Designing a minibinder against peptide deformylase

The target is peptide deformylase from Paracoccus, an enzyme that removes the formyl group from the start of newly made proteins.

Target sequence: MADEAAGRDGATRPTLPGLAPGRPRAILLAPDARLLQRCEPAGVLNAPAIREIVADLLASLPPRQGPGIAAPQIGRMYRIFVMAPHLAKGTPVVFIDPEILWRSDETDTRIEHCLSRPDKSCHVTRPVSIRLGWYDLYGRYHAELLEGPRARAAQHLADHLDGRLISET

The site has a strand region, including target residues E99, L101, R131, Y135, Y141 and A143, and a loop region, including R38 through V44 and D97. The binder is a helical protein of 66 residues.

Starting binder sequence: MSEEEEEEEERERVLLQYEHLMHLYRLVIDLVGRGRFEKAEIVFEVLLEVAKEAPEEAVIRFLKAV

In silico complex, binder last:
Amino acid sequence: MADEAAGRDGATRPTLPGLAPGRPRAILLAPDARLLQRCEPAGVLNAPAIREIVADLLASLPPRQGPGIAAPQIGRMYRIFVMAPHLAKGTPVVFIDPEILWRSDETDTRIEHCLSRPDKSCHVTRPVSIRLGWYDLYGRYHAELLEGPRARAAQHLADHLDGRLISET
Amino acid sequence: MSEEEEEEEERERVLLQYEHLMHLYRLVIDLVGRGRFEKAEIVFEVLLEVAKEAPEEAVIRFLKAV
């Protein structure tokens, strides 16, 4: 447990064991062109570069809510996102080179919010379940069924990696 | 553990390793398309190492798919 992870305003920022704290970065806002671009595979980076990006993502993610944060939202154009702790077991989860392997036919519509479009909420229709493949920070490959809020968050964050922002659907 | 549970776990292992091989393959193709040939070669070596350790059924599925 990192005792120095608490923010200056008293809110606890998410941390990961063994990862040095990153630097908070400005969140890019629509219509910044970088938010509309497809990101490069993280596989072009070495492990220290990936760890630096993840640390900055964690430092830039508000601690209380939202789906998480994707690297393009802080101007790092690589296929990395972090899912917020409240959607996991209280620990943020890192997704490197994530890929949606399968999508359910069943969909639902929920209100979504995005750090990069703070003025709006959108009703977004998405598959209720997906199978997602990804690498963790240790280079291990995972593939899992995600459902409900976790599936929705992963799809939201993966859209950022493809230059897609939420809009009414 | 029952025979049925063992068979299910093996199917899941086969599926996971097949998906991993396909993921690495797609990454190699993407890197080649971006002109990142040295990185593509490194990822291809990882693909070969994963294939060596994977269940035979996963490798066969992968070879048929690509």
């Amino acid at each position: 447990m990192a005792d120095e992870a608490a923010g200056r305003d008293g809110a606890t920022r998410p941390t990961l064991p063994g990862l040095a704290p990153g630097r908070p970065r400005a969140i890019l806002l629509a219509p910044d062109a970088r938010l509309l671009q497809r990101c490069e595979p993280a596989g072009v980076l070495n492990a220290p570069a990936i760890r630096e990006i993840v640390a900055d993502l964690l430092a830039s993610l508000p601690p209380r809510q939202g789906p998480g944060i994707a690297a393009p939202q802080i101007g790092r154009m690589y296929r990395i996102f972090v899912m917020a702790p409240h959607l996991a077991k209280g620990t943020p989860v890192v997704f490197i080179d994530p890929e949606i392997l399968w999508r359910s036919d069943e969909t639902d519509t929920r209100i979504e919010h995005c750090l990069s479009r703070p003025d709006k909420s959108c009703h977004v229709t998405r598959p209720v379940s997906i199978r997602l493949g990804w690498y963790d920070l240790y280079g291990r490959y995972h593939a899992e069924l995600l459902e409900g809020p976790r599936a929705r968050a992963a799809q939201h964050l993966a859209d950022h990696l493809d230059g897609r922002l939420i809009s009414e659907t | 553990m029952s025979e049925e549970e063992e068979e299910e776990e093996e199917r899941e292992r086969v599926l996971l390793q097949y998906e991993h091989l396909m993921h690495l393959y797609r990454l190699v193709i993407d890197l080649v398309g971006r002109g990142r040939f040295e990185k593509a070669e490194i990822v291809f070596e990882v693909l070969l190492e994963v294939a060596k350790e994977a269940p035979e059924e996963a490798v066969i599925r992968f070879l048929k798919a690509v």

On the binder's first helix, L16, E19, H20, H23 and R26 meet the target's strands. Binder residues L27 and R34 on that helix, R36 in the following loop and K39 on the second helix meet the target's loops.

All structures and changes in binding here are computed, not measured. Each candidate is compared with the baseline, the best design up to that point.

Q: Rank H23I against the baseline: which is predicted to bind more strongly?

A: The baseline, by a wide margin. Binder H23 rests against target D97, Y135 and Y141 and hydrogen bonds to E99. With isoleucine, no reliable bound arrangement emerges. A branched hydrocarbon offers neither a flat ring nor hydrogen bonding, and this spot probably needs both.

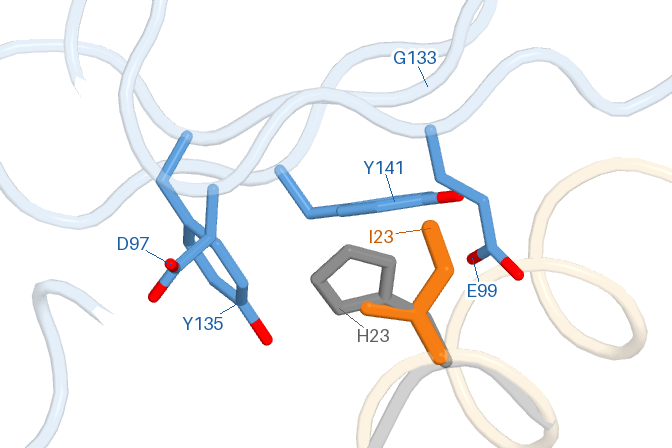
H23I overlaid on the baseline pose, with the old side chain gray, the new one orange and target residues, including D97, E99, Y135 and Y141, blue. In every panel, a dashed line is a polar contact in that particular model; some don't hold up in repeat predictions, and the text doesn't count them.

Q: Do H20R and R36K together compromise recognition of the target?

A: Yes, predicted recognition suffers. In the baseline, binder H20 hydrogen bonds to target Y135 and lies against Y141, while binder R36 forms a salt bridge with target E40. The candidate cannot be placed with confidence. Arginine may fit poorly among the tyrosines, or lysine may pair less well with E40, but the effects cannot be separated.

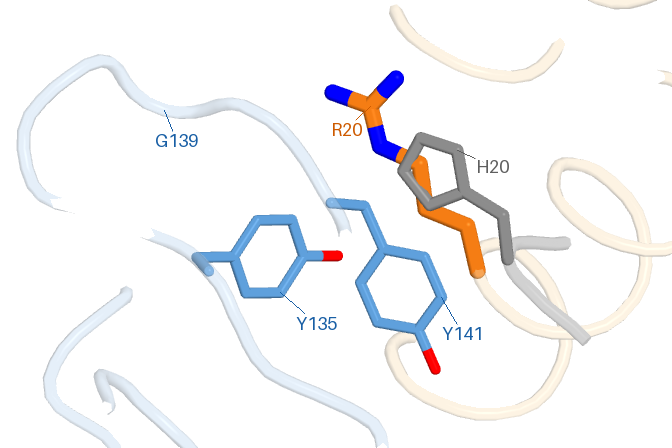
H20R beside target Y135, G139 and Y141.

Q: Following L15V and R34Q, how does the binder compare with the baseline?

A: It is predicted to bind far worse. Binder L15, on the first helix, only grazes target R131, and binder R34 leans on target P41 near the like-charged R38. Removing that repulsion might seem helpful, yet the candidate has no dependable pose. The old contacts do not reveal which edit is responsible.

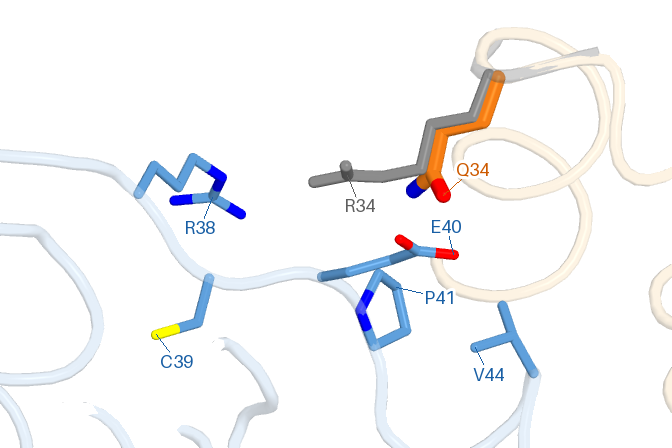
R34Q overlaid on the baseline pose, near target R38, E40 and P41.

Q: Which ranks higher for binding, L24I or the baseline?

A: The baseline is predicted to be far stronger. Binder L24, on the first helix, only brushes target Y135, which hardly explains why the candidate's placement becomes uncertain. Isoleucine branches close to the backbone and may disturb the helix or its packing next to H23.

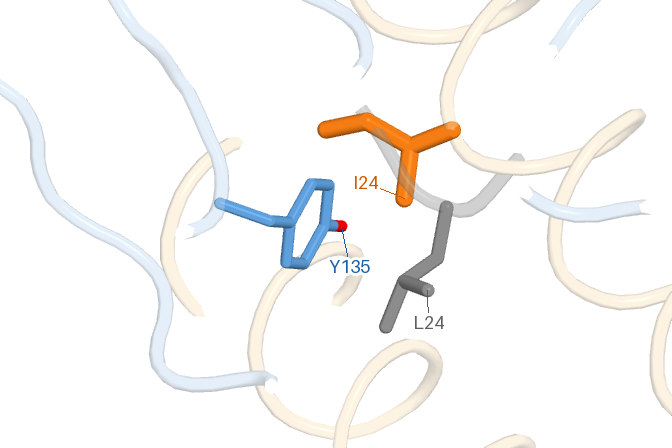
L24I beside target Y135.

Q: Does D30E compromise recognition of the target?

A: No, predicted recognition improves, and D30E enters the baseline. Binder D30, on the first helix, scarcely reaches target R38 and P41. E30 forms a salt bridge with R38 and settles against P41. The extra methylene group apparently carries the same negative charge far enough to meet its partner.

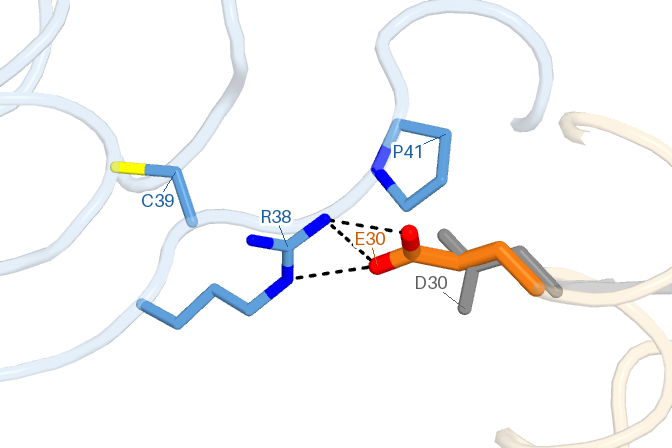
D30E beside target R38, C39 and P41.

Q: Following H23R, how does binding compare with the baseline?

A: It is predicted to be far worse. Where histidine fits against target D97, Y135 and Y141 and bonds to E99, arginine yields no trustworthy pose. A positive charge looks suited to those acidic neighbours, but the long side chain probably cannot use the space as a compact ring does.

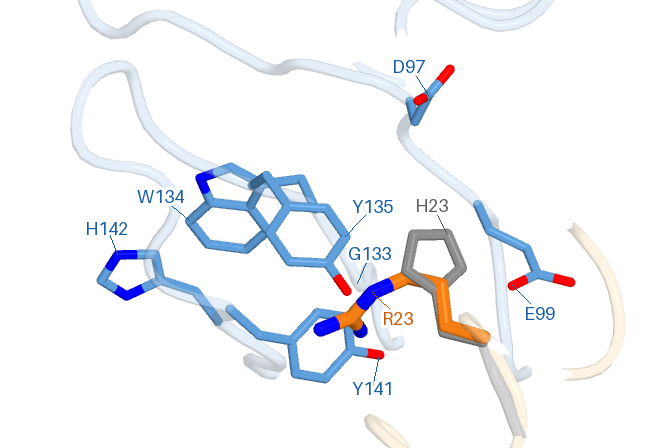
H23R overlaid on the baseline pose, among target D97, E99, Y135 and Y141.

Q: Rank L31F against the baseline: which binds more strongly?

A: Neither; they look equivalent in the prediction, so the baseline stands. Binder L31, on the first helix, touches target P41, and the larger phenylalanine extends to G43 and V44 as well. Covering more of the loop brings no evident gain here.

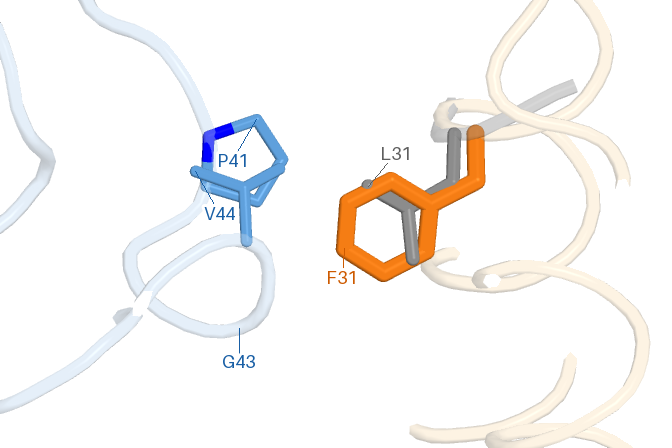
L31F beside target P41, G43 and V44.

Q: Do E30F and L31M compromise recognition?

A: Yes, modelled binding weakens. Binder F30 still touches target P41 but cannot form the salt bridge to R38, and position 31 trades its contact with P41 for V44. Binder R34 gains a salt bridge with target E40 and escapes R38, but loses a hydrogen bond to the C39 backbone. Binder R26 also stops packing against target E99. The missing charge at 30 is a plausible cause, though the paired edits leave that open.

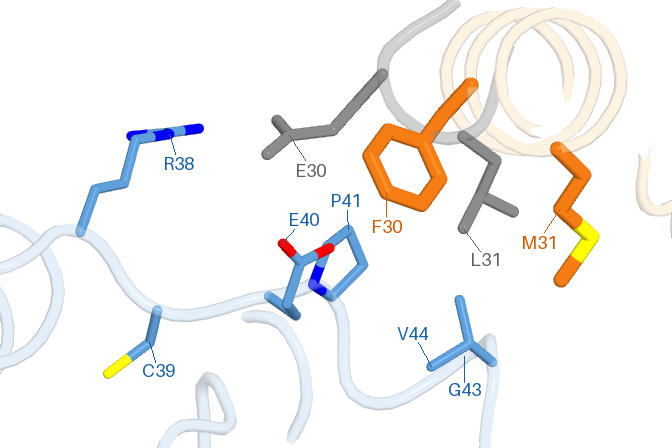
E30F and L31M beside target R38, P41 and V44.

Q: Following R26V, how does the binder fare against the baseline?

A: It is expected to bind far worse. Binder R26 lies along target E99 and forms a salt bridge with it, whereas the valine candidate has no convincing placement. Valine is short, uncharged and less comfortable in a helix, and any of these could contribute.

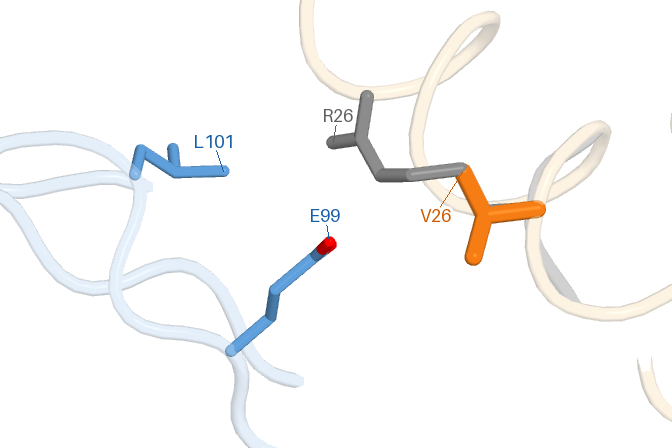
R26V overlaid on the baseline pose, near target E99 and L101.

Q: Between E30Q and the baseline, which binds more strongly?

A: The baseline, according to the prediction. Binder Q30 keeps contact with target P41 but loses the salt bridge to R38. Binder L31 also leaves P41, and binder R34 loses its bond to the target C39 backbone. Because glutamine is nearly the size of glutamate, the comparison suggests that charge matters as well as reach.

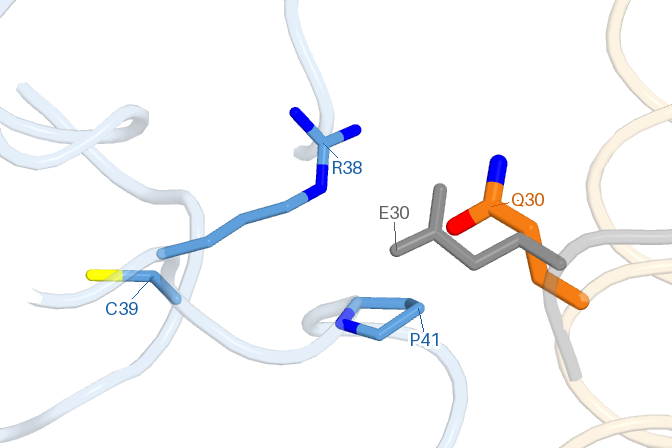
E30Q beside target R38, C39 and P41.

Q: Do L16M and R34M compromise recognition?

A: No, predicted recognition is about the same, and neither edit is kept. Binder M16 holds target Y141 but loses A143. Binder M34 stays against target E40 and P41, shedding both the repulsion from R38 and the bond to the C39 backbone. Elsewhere, binder E12 gains a salt bridge with target R131 and binder L15 packs against that arginine, while binder L31 leaves P41. The gains and losses may cancel.

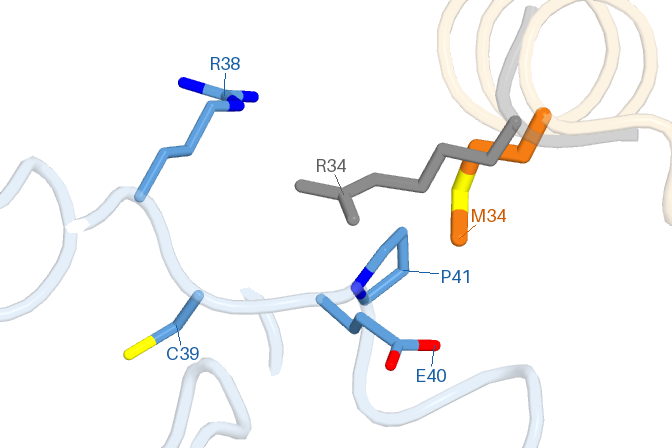
R34M beside target R38, C39, E40 and P41.

Q: Following L31F and V46Q, how does the binder compare with the baseline?

A: It is predicted to bind better, and both edits are carried forward. Binder F31 again adds target G43 and V44 to the P41 contact, and binder K39 now touches G43 and hydrogen bonds to its backbone. Since L31F alone makes no clear difference, V46Q seems to contribute, by itself or together with F31. Position 46, on the second helix, has no steady target contact before or after, so its role is unexplained.

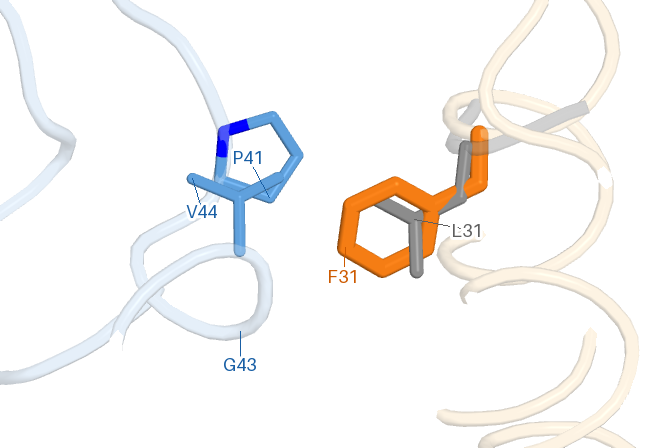
L31F, from the candidate that also carries V46Q, beside target P41, G43 and V44.

Q: Rank H23F against the baseline: which binds more strongly?

A: The baseline has the stronger predicted binding. Binder F23 packs against target D97, E99 and Y135, but lacks histidine's contact with Y141 and its hydrogen bonds to E99 and the D97 backbone. Binder R26, E30 and F31 each lose some packing, although binder Q46 gains a hydrogen bond to target Y135. The setback is smaller than with isoleucine or arginine, suggesting that a ring supplies part of the fit and histidine's nitrogens add to it.

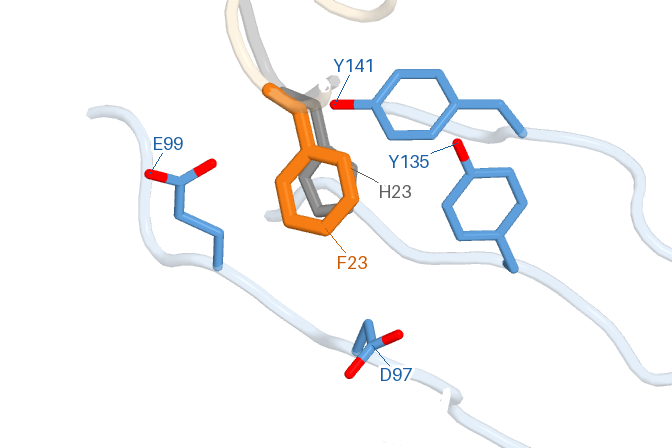
H23F among target D97, E99, Y135 and Y141.

Q: Does V43T compromise recognition?

A: No, computed recognition improves, and V43T joins the baseline. Binder V43, on the second helix, makes no lasting target contact, and T43 only skims target V44, while binder K39 stops packing against target G43. Threonine adds a hydroxyl at nearly the same size, but the contacts do not account for the gain.

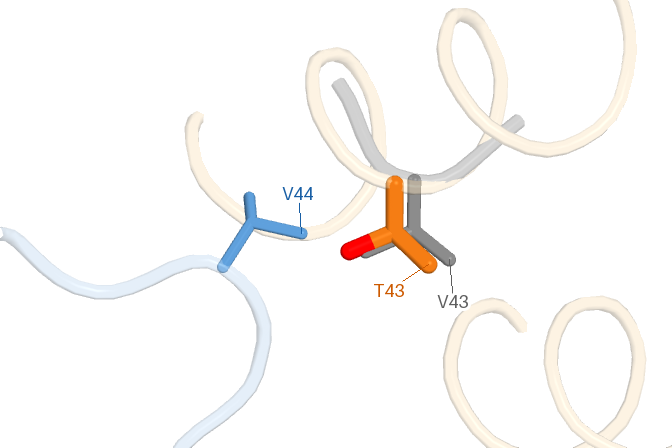
V43T beside target V44.

Q: Following L27I, how does binding compare with the baseline?

A: It is predicted to be comparable, so leucine stays. Both side chains rest against target P41 and D97. Binder R34 exchanges its packing against P41 for a hydrogen bond to the target R38 backbone. Position 27 seems to tolerate the same change of shape that is so costly at 24.

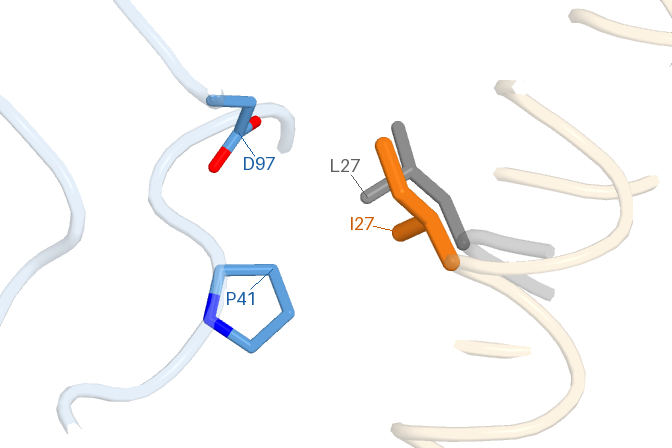
L27I beside target P41 and D97.

Q: Which ranks higher for binding, E30L or the baseline?

A: The baseline is predicted to bind more strongly. Binder L30 keeps contact with target P41 but gives up the R38 salt bridge. Binder L16 gains contact with target H142, while binder R26 loses packing against E99 and binder R34 loses its contacts with C39 and E40. As with phenylalanine and glutamine, touching the proline appears to be no substitute for pairing charges.

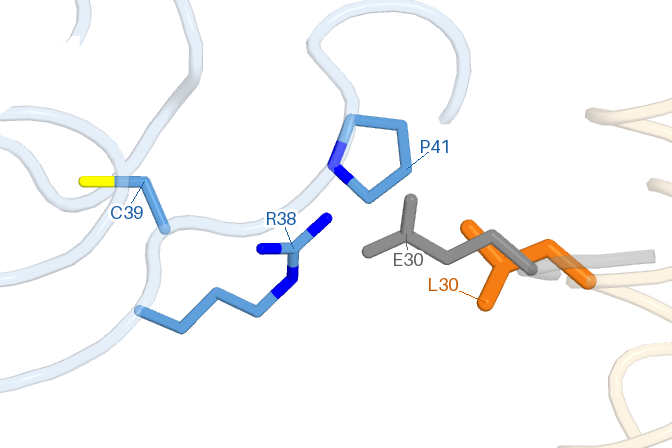
E30L beside target R38, C39 and P41.

Q: Does R36Y compromise recognition?

A: Yes, predicted recognition is poorer. In the binder's loop, R36 packs against target E40 and forms a salt bridge with it. Y36 hydrogen bonds to E40 and touches V44 instead, and binder R34 loses its bond to the target C39 backbone. A neutral hydrogen bond probably does not make up for the lost charge pair.

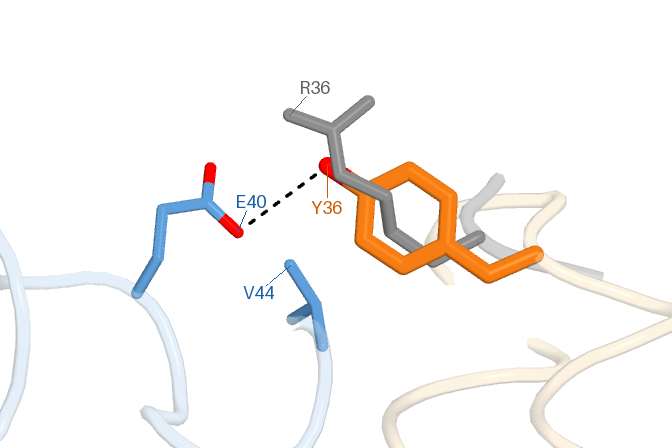
R36Y beside target E40 and V44.

The best design overall carries D30E, L31F, V43T and V46Q. It is predicted to bind far better than the starting design, and its interface is modelled with confidence.

Final binder sequence: MSEEEEEEEERERVLLQYEHLMHLYRLVIEFVGRGRFEKAEITFEQLLEVAKEAPEEAVIRFLKAV

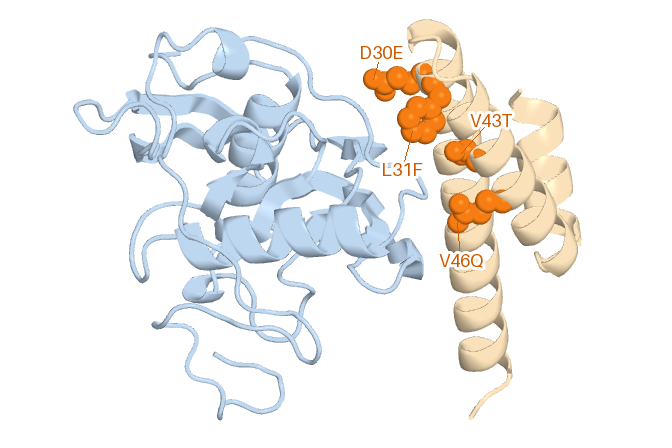
The final complex, with the target pale blue, the binder pale orange and the side chains that differ from the start as orange spheres.

The predictions favor a binder whose first helix spans the target's strands and loops. At its centre, position 23 does best as histidine, a compact ring that packs against target Y135 and Y141 while hydrogen bonding to D97 and E99. Nearby, binder L16 and H20 cover the tyrosine surface and E19 pairs with target R131, though none of these is tested alone. Long, charged side chains are favored at binder R26, E30 and R36, opposite target E99, R38 and E40 respectively.

Hydrophobic side chains suit binder positions 27 and 31 around target P41, with some freedom of shape. On the second helix, the predictions favor polar T43 and, alongside F31, Q46, for reasons the contacts leave unclear. They argue against replacing H23, putting isoleucine at 24, shortening the acid at 30, or giving up the charge at 26, 30 or 36 for a neutral side chain.